# Substitutions in a nanobody against dynein light chain roadblock

A histidine stands just past the first helix of dynein light chain roadblock, where the starting nanobody surrounds it with aromatic and acidic side chains. The rest of the site on this animal protein runs along the helix and across neighbouring, mostly hydrophobic strands. All structures and binding changes described here are computed predictions, with no measurement to confirm them.

Target sequence: MSEVEETLKRIGSHKGVIGIIVVNQEGIPIRTTLDNSTTVQYAGLIHQLTAKARSTVRDIDPQNDLTFLRIRSKKHEIMVAPEKEYMLIVIQNPGIAERSS

Starting nanobody: DVQLVESGGGLVQAGGSLRLSCAASGFTGFILDDYWGRQAPGKGREWVSDILRINGNAYYASSVKGRFTISRDNAKNTLYLQMNNLKPEDTALYYCVKLPLISVDSVIPVWGQGTQVTVSS

Modelled complex:
Amino acid sequence: MSEVEETLKRIGSHKGVIGIIVVNQEGIPIRTTLDNSTTVQYAGLIHQLTAKARSTVRDIDPQNDLTFLRIRSKKHEIMVAPEKEYMLIVIQNPGIAERSS
Amino acid sequence: DVQLVESGGGLVQAGGSLRLSCAASGFTGFILDDYWGRQAPGKGREWVSDILRINGNAYYASSVKGRFTISRDNAKNTLYLQMNNLKPEDTALYYCVKLPLISVDSVIPVWGQGTQVTVSS
């Protein structure tokens, strides 16, 4: 098992983390801890949303760029790190850092 | 050239404290994970703690939770492990690891020689 696979498995096992997906430049998932149908759904939807978010950031200030996107909903928190070669998506319970007292 | 240099180990009595540092250089791109591992004599490698870059959360192995604190200084590109209330079973070679997310198929984690922590009873 490669170090990347071991790391993804460990991260996916962290308390409150539901899953982790790595997506390439074409929007194709290349690593995942989730089942195939869930992976494809998140990758496609988040890819579209992230493209719009990046456009919005640049329209407000052309000298700026999106580096991070956080979506908090009733059941989940989705964090997105859009990098040059890959996009990292983490799904977690919404109260891990703020409500776990 | 990527490089990780651990420091701060040593001999300490049980109940004592040490602070480990891991200075990194030469890394580019996104780091998926920053973690500390350890290897006790005659045992396999054990994950100790990480900070997941994307959410900023720290996570700990059950054997160290409440006693160890991981932190990161991005300006200095340095990862820290504050170890309190040390026990003889914490005796090990401690090493830091970075996993850059530049290529999912070809990344080999970089770690240095490690820093020895020895806890006497």

Residues are numbered sequentially along each chain, without an antibody numbering scheme. The nanobody's CDR1 spans target I11 on the helix and L88 on a strand, CDR2 reaches from the histidine, H14, to target M79 and V90, and CDR3 lies over target E3, V4, R31 and Y86. Each variant is made from the running best and compared with it.

1. L32D, in CDR1, scores far below the starting design, which remains the running best. The leucine rests against target T7, L8, I11 and L88, while the aspartate variant yields no reliable model of the complex. The likely cause is the cost of taking a charge out of water and placing it among largely nonpolar side chains.

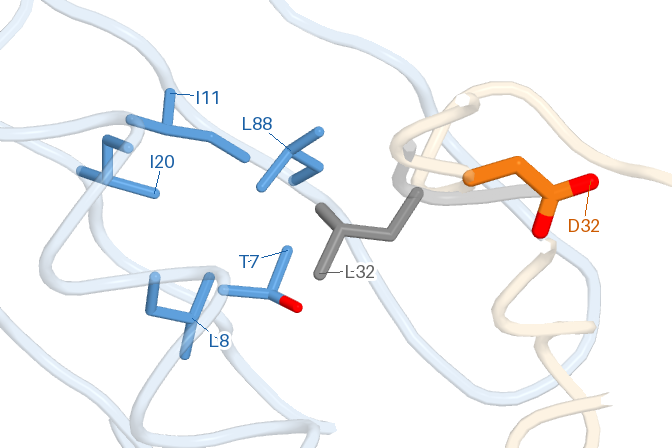
L32D is shown near target T7, L8, I11 and L88, with the old side chain gray, the new one orange and target residues blue. In every panel, a dashed line is a polar contact in that particular model; a bond that most other predictions lack is treated as absent in the text.

2. L101I+D105A, in CDR3, ranks better and becomes the running best. Where L101 touched only target Y86, I101 also reaches E83 and L88. A105 gives up a salt bridge to target R31 and settles against Y86. Broader packing around that tyrosine may outweigh the lost charge pair, though neither substitution can be credited separately.

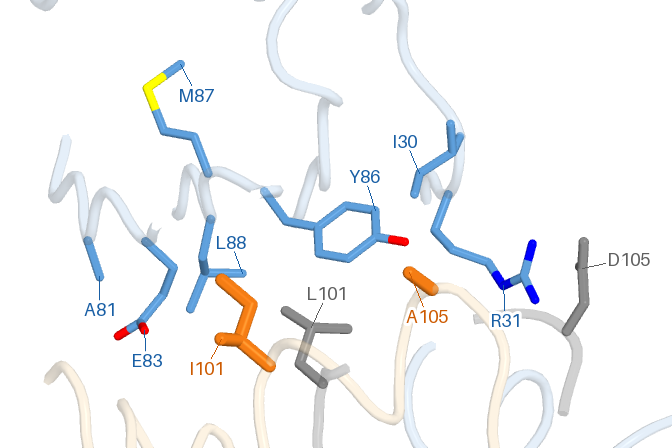
L101I+D105A is shown with target R31, E83, Y86 and L88.

3. L32I+L52W+S106G scores about level with the running best and is not kept. In CDR2, W52 retains the leucine's contact with target I11 and adds V17, I20 and V90. I32 only grazes the target, and CDR3 position 106 has no lasting contact in either form. A level result can mean either small effects or opposing ones.

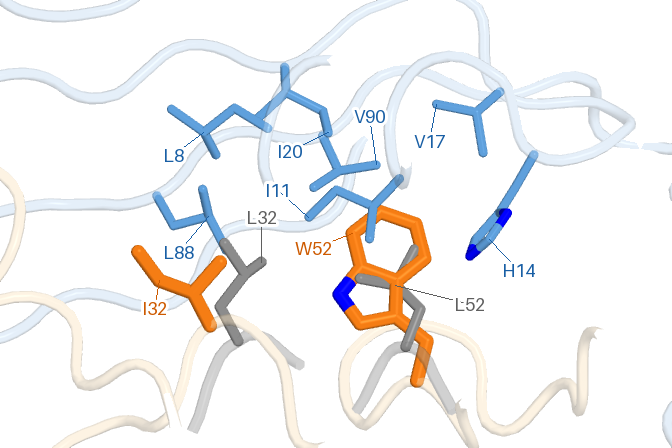
L52W and L32I are shown among target L8, I11, V17, I20 and V90.

4. Y59N, in CDR2, is expected to be a much weaker binder and is dropped. The tyrosine lies against target H14, and with asparagine the nanobody cannot be placed with confidence. A small amide probably cannot replace the broad surface that an aromatic ring offers a histidine.

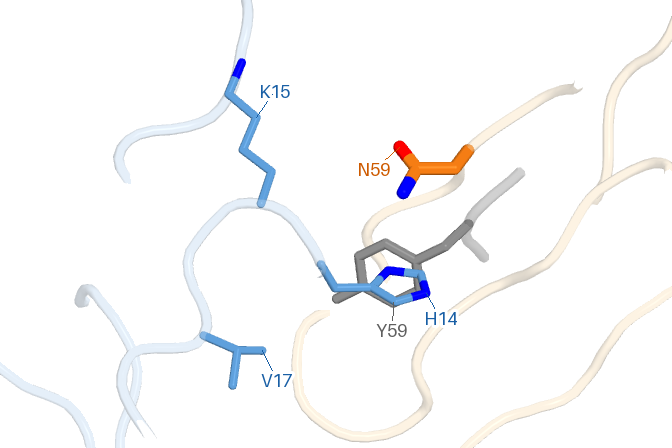
Y59N is shown beside target H14, K15 and V17.

5. L99N+I101W+A105W, all in CDR3, ranks far worse and is discarded. N99 keeps little of the leucine's contact with target T7. W101 reaches target V4 and V22, and W105 reaches I30, but the nanobody shifts, losing hydrogen bonds from its Y35 to target E3 and from its V104 to target R31. The added bulk, the polar residue at 99, or both may be responsible.

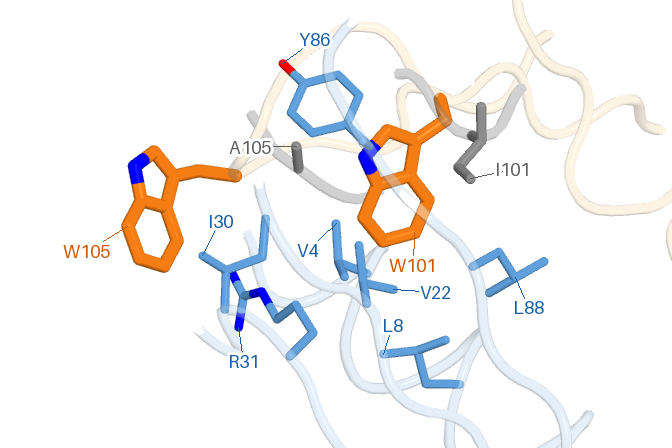
I101W and A105W are shown with target V4, V22, I30, R31 and Y86.

6. D50L, in CDR2, scores far below the running best, which stands. The aspartate forms a salt bridge with target R10 and a hydrogen bond with H14. Leucine is similar in size but can make neither bond, which plausibly explains why no dependable binding arrangement emerges.

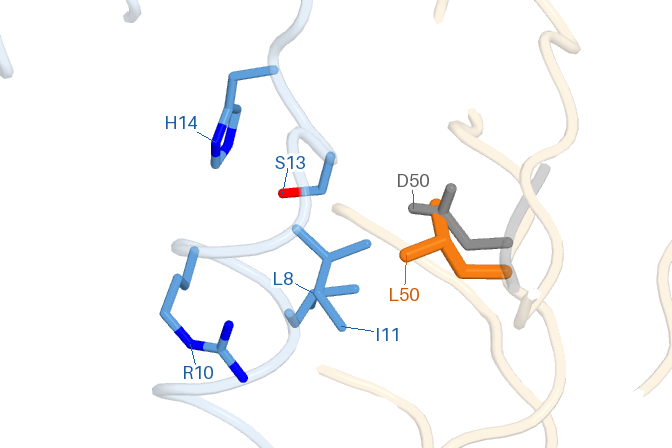
D50L is shown near target R10, I11 and H14.

7. D33F, in CDR1, is expected to be a weaker binder and is set aside. The ring finds target L8 and I20 as well as I11, but the salt bridge to R10 disappears, and binder F30 loses its backbone hydrogen bond to target E83. The extra hydrophobic contact apparently does not repay these losses.

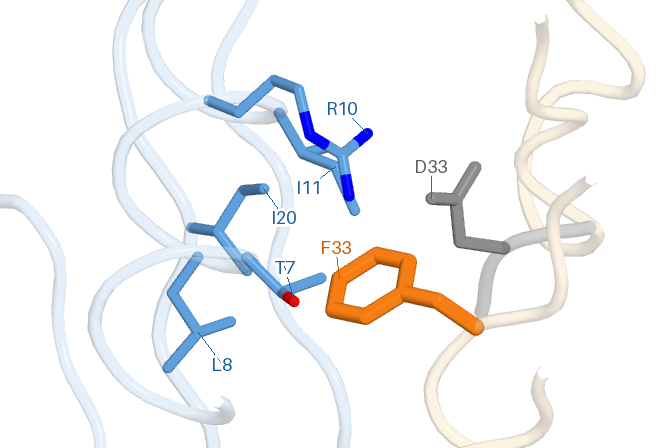
D33F is shown with target L8, R10, I11 and I20.

8. F30R, in CDR1, leaves the ranking essentially unchanged and is not adopted. Arginine preserves the contacts with target A81 and E83, loses L88 and adds a hydrogen bond to the backbone of target T67. Its long side chain seems to stand in for part of the ring, making a roughly even trade.

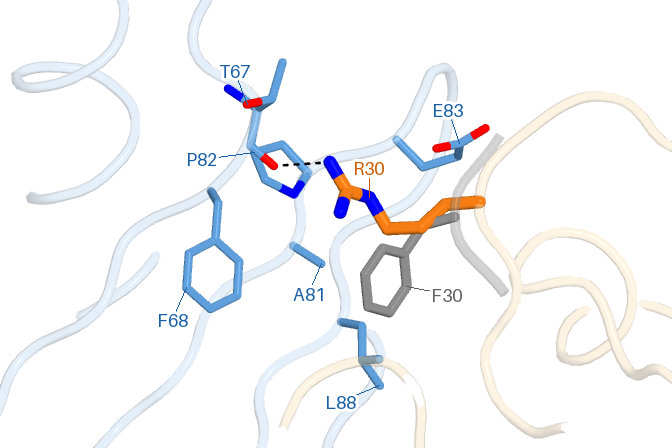
F30R is shown beside target T67, A81, E83 and L88.

9. F30L+D50T ranks far worse and goes no further. It removes both the ring lying on target A81, E83 and L88 and the charge paired with target R10, and the resulting complex is too uncertain to read. Variant 6 makes the loss of D50 the likelier cause, although F30L may contribute.

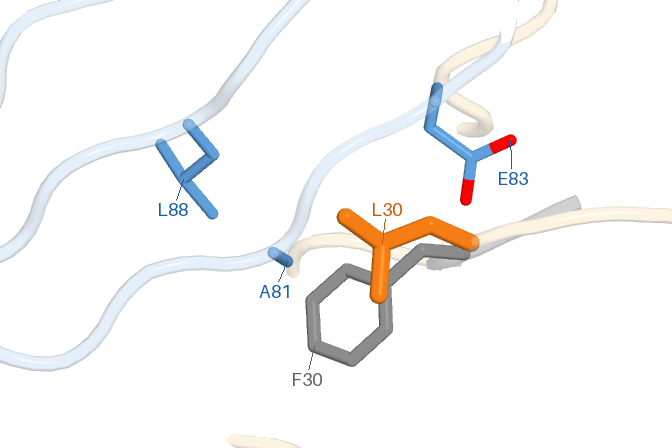
F30L is shown near target A81, E83 and L88, with the variant laid onto the earlier design's pose.

10. L32I scores far above the running best and takes its place. Isoleucine keeps the contact with target L88 and lets go of I11, while binder L99 gains target V4 and L8, and binder V104 gains Y86. Branching closer to the backbone may let neighbours seat better, but other contacts are lost and the size of the gain is not fully explained. In hindsight, L52W, S106G or both appear to have cancelled this benefit in variant 3.

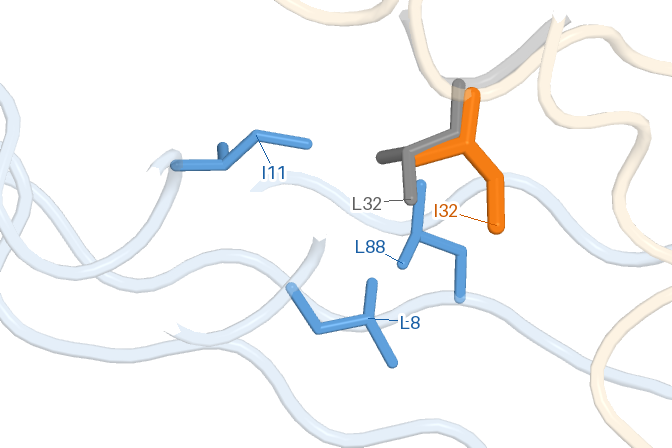
L32I is shown with target L8, I11 and L88.

11. F30R+N55T+P109E ranks about the same, so the running best is retained. Here R30 forms a salt bridge with target E83. T55, in CDR2, stays on target M79 but lacks the asparagine's hydrogen bond to Q92. E109, in CDR3, bonds to target T7 while bringing its negative charge close to that of E3. These gains and costs may roughly balance.

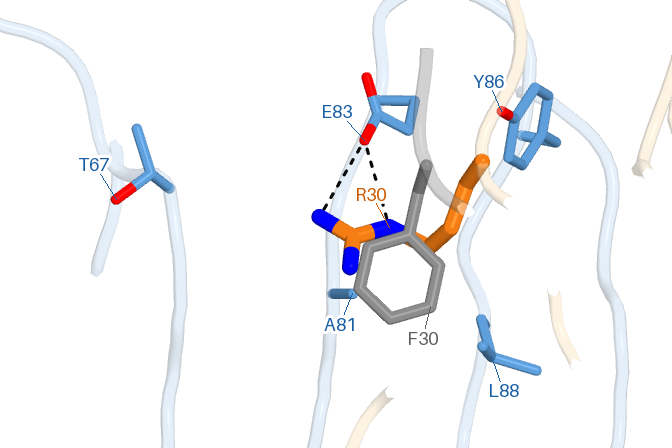
F30R is shown among target A81, E83, Y86 and L88.

12. F30R+N55T+S103R is expected to be a much weaker binder and is rejected. R30 again pairs with target E83, this time without touching L88, and T55 again lacks the bond to target Q92. CDR3 position 103 only brushes target V4, as serine or as arginine. The contacts do not account for so large a drop.

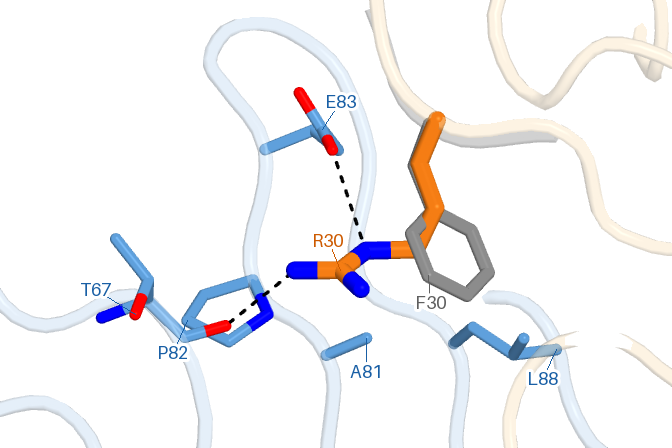
F30R is shown with target T67, A81, P82 and E83.

13. D50N+V104Y+V107K scores far below the running best and is not kept. N50 hydrogen bonds to target R10 and H14 but carries no charge. In CDR3, Y104 touches target V4 and abandons the valine's contacts with V22, I30, R31 and Y86. K107 loses the backbone pairing with target E3 and V4. Any of these changes could be costly, and their shares cannot be separated.

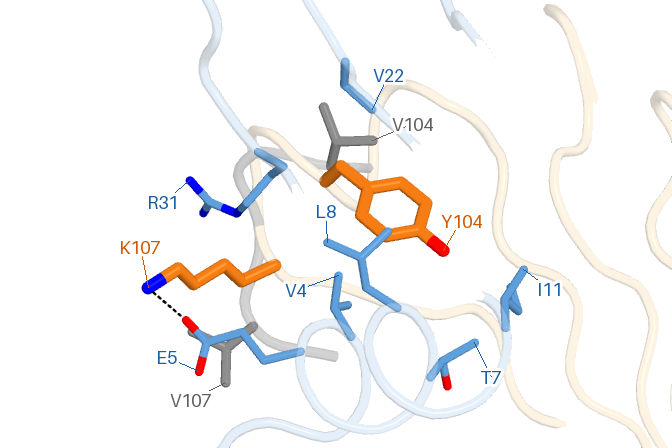
V104Y and V107K are shown near target V4, V22 and R31.

14. I32V+I102F ranks worse and is dropped. V32 still meets target L88, and F102, in CDR3, merely skims Y86, much as the isoleucine did. The contacts reveal little. Valine may fill the space at 32 less well, or the larger ring at 102 may fit poorly.

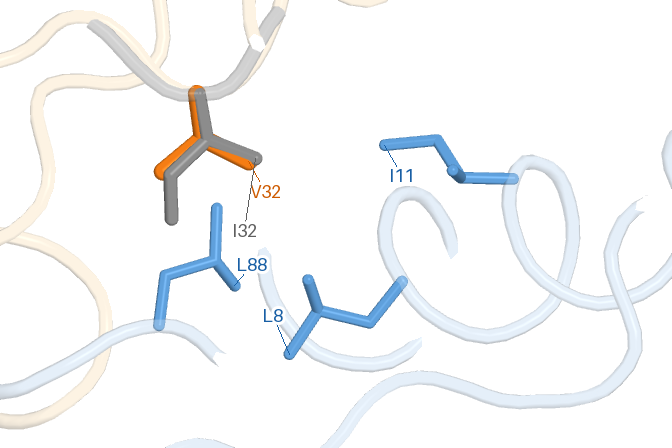
I32V is shown beside target L8, I11 and L88.

15. F30R+I31T, in CDR1, is expected to be a weaker binder, leaving the running best in place. R30 bonds to the backbone of target T67 and P82 but leaves E83 and L88, and binder I101 loses target Y86 and M87. Binder position 31 has no consistent target contact before or after, so any effect it has is probably through the loop's shape.

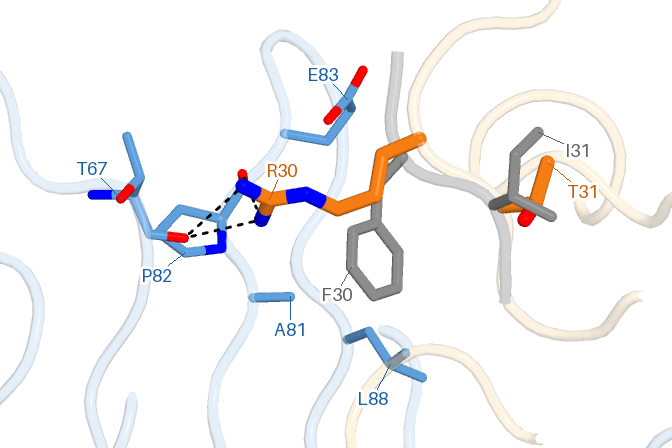
F30R+I31T is shown with target T67, A81, P82, E83 and L88.

16. V107I+I108V+P109D, in CDR3, scores below the running best and is set aside. I107 touches target V4 but lacks the valine's backbone hydrogen bonds to E3 and V4, and position 108 remains marginal. D109 bonds to target T7 while sitting near the like charge of E3. Lost backbone pairing and repulsion are both plausible costs.

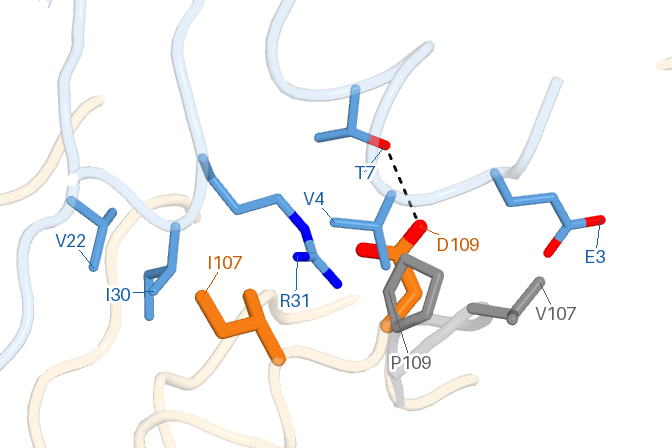
V107I and P109D are shown near target E3, V4 and T7, with the old binder laid onto the new pose.

17. I101L+V104L ranks worse and is not adopted. L101 exchanges target M87 for V22. L104 keeps target V22 and the backbone bond to R31, but trades I30 and Y86 for V4. Both positions stay hydrophobic, so shape is the likely issue: at least one seems to suit a side chain that branches next to the backbone.

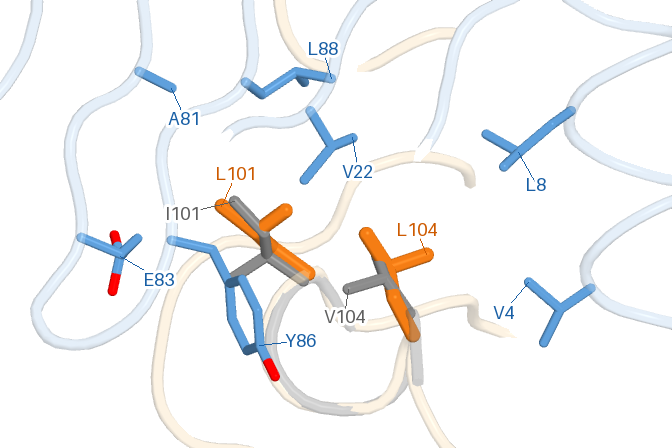
I101L+V104L is shown among target V4, V22, E83, Y86 and L88.

18. N55T+S103R+I108V is expected to be a stronger binder and becomes the running best. T55 keeps target M79 without the bond to Q92, R103 hardly reaches target V4, and V108 now rests on target E3, which the isoleucine only grazed. Variant 12 differs only in carrying F30R instead of I108V, yet I108V also appears in the lower-ranked variant 16. The effects seem to depend on the combination, and the modest contact changes do not settle why.

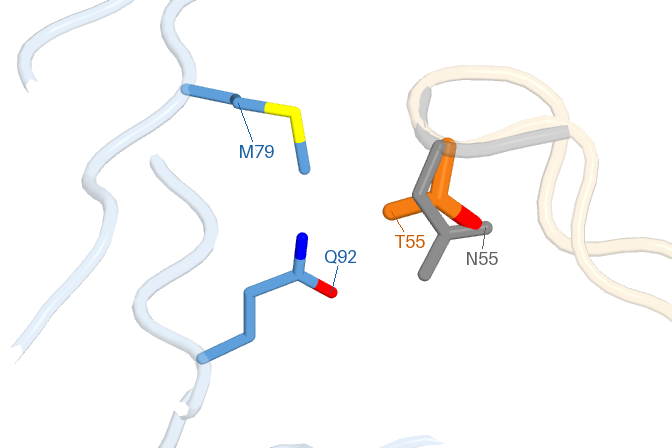
N55T is shown with target M79 and Q92.

19. L52W scores far below the running best and is discarded. Leucine sits against target I11, whereas the tryptophan variant gives no trustworthy placement. The ring does find room in variant 3, but there the benefit of L32I fails to appear. Both results are consistent with tryptophan being too bulky to sit comfortably here.

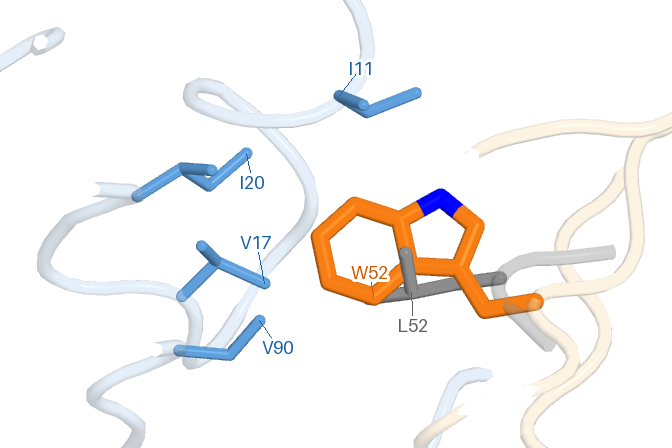
L52W is shown near target I11, V17, I20 and V90.

The best design overall is variant 18, which carries L32I+N55T+L101I+S103R+D105A+I108V. It ranks far better than the starting nanobody, and its interface is predicted with confidence.

Final sequence: DVQLVESGGGLVQAGGSLRLSCAASGFTGFIIDDYWGRQAPGKGREWVSDILRITGNAYYASSVKGRFTISRDNAKNTLYLQMNNLKPEDTALYYCVKLPIIRVASVVPVWGQGTQVTVSS

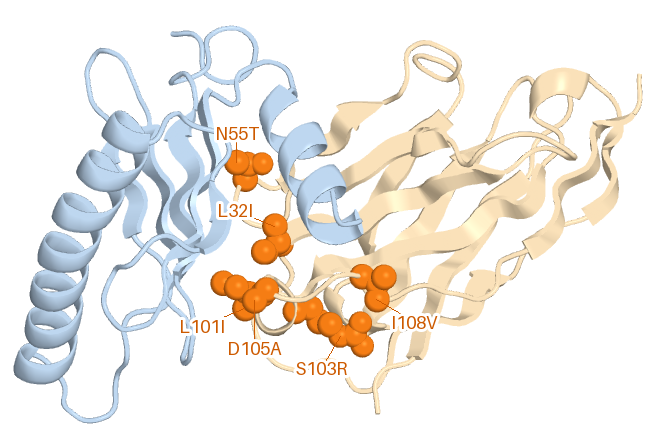
The whole final complex is shown with the target pale blue, the binder pale orange and the side chains that differ from the start as orange spheres.

Around target R10 and H14, the predictions favor a binder with acidic and aromatic side chains. Aspartates at binder positions 33 and 50 pair with the arginine, D50 also bonds to the histidine, and binder W47 and Y59 lie against it. Every variant that replaces D33, D50 or Y59 ranks lower, even when it gains hydrophobic contacts.

On the hydrophobic part of the site, they favor aliphatic side chains of moderate size and particular shape. The clearest case is isoleucine at binder position 32, against target L88. Binder L52 covers target I11, L99 lies along the helix, and I101 and V104 flank target Y86. Binder I54 spreads across the strands, though no variant tests it. At the target's N-terminus, binder V107 pairs with the backbone of E3 and V4, while framework R45 and W111 engage E3. Phenylalanine suits binder position 30, where variants with arginine at best draw level.

The predictions argue against a charge at binder position 32, tryptophan at 52, and CDR3 combinations that add large aromatic rings or undo the backbone pairing at 107. Variants with an acid at 109, beside target E3, bring no gain. Binder T55, R103 and V108 are favored as a set, as are I101 and A105, so each group is best carried forward together.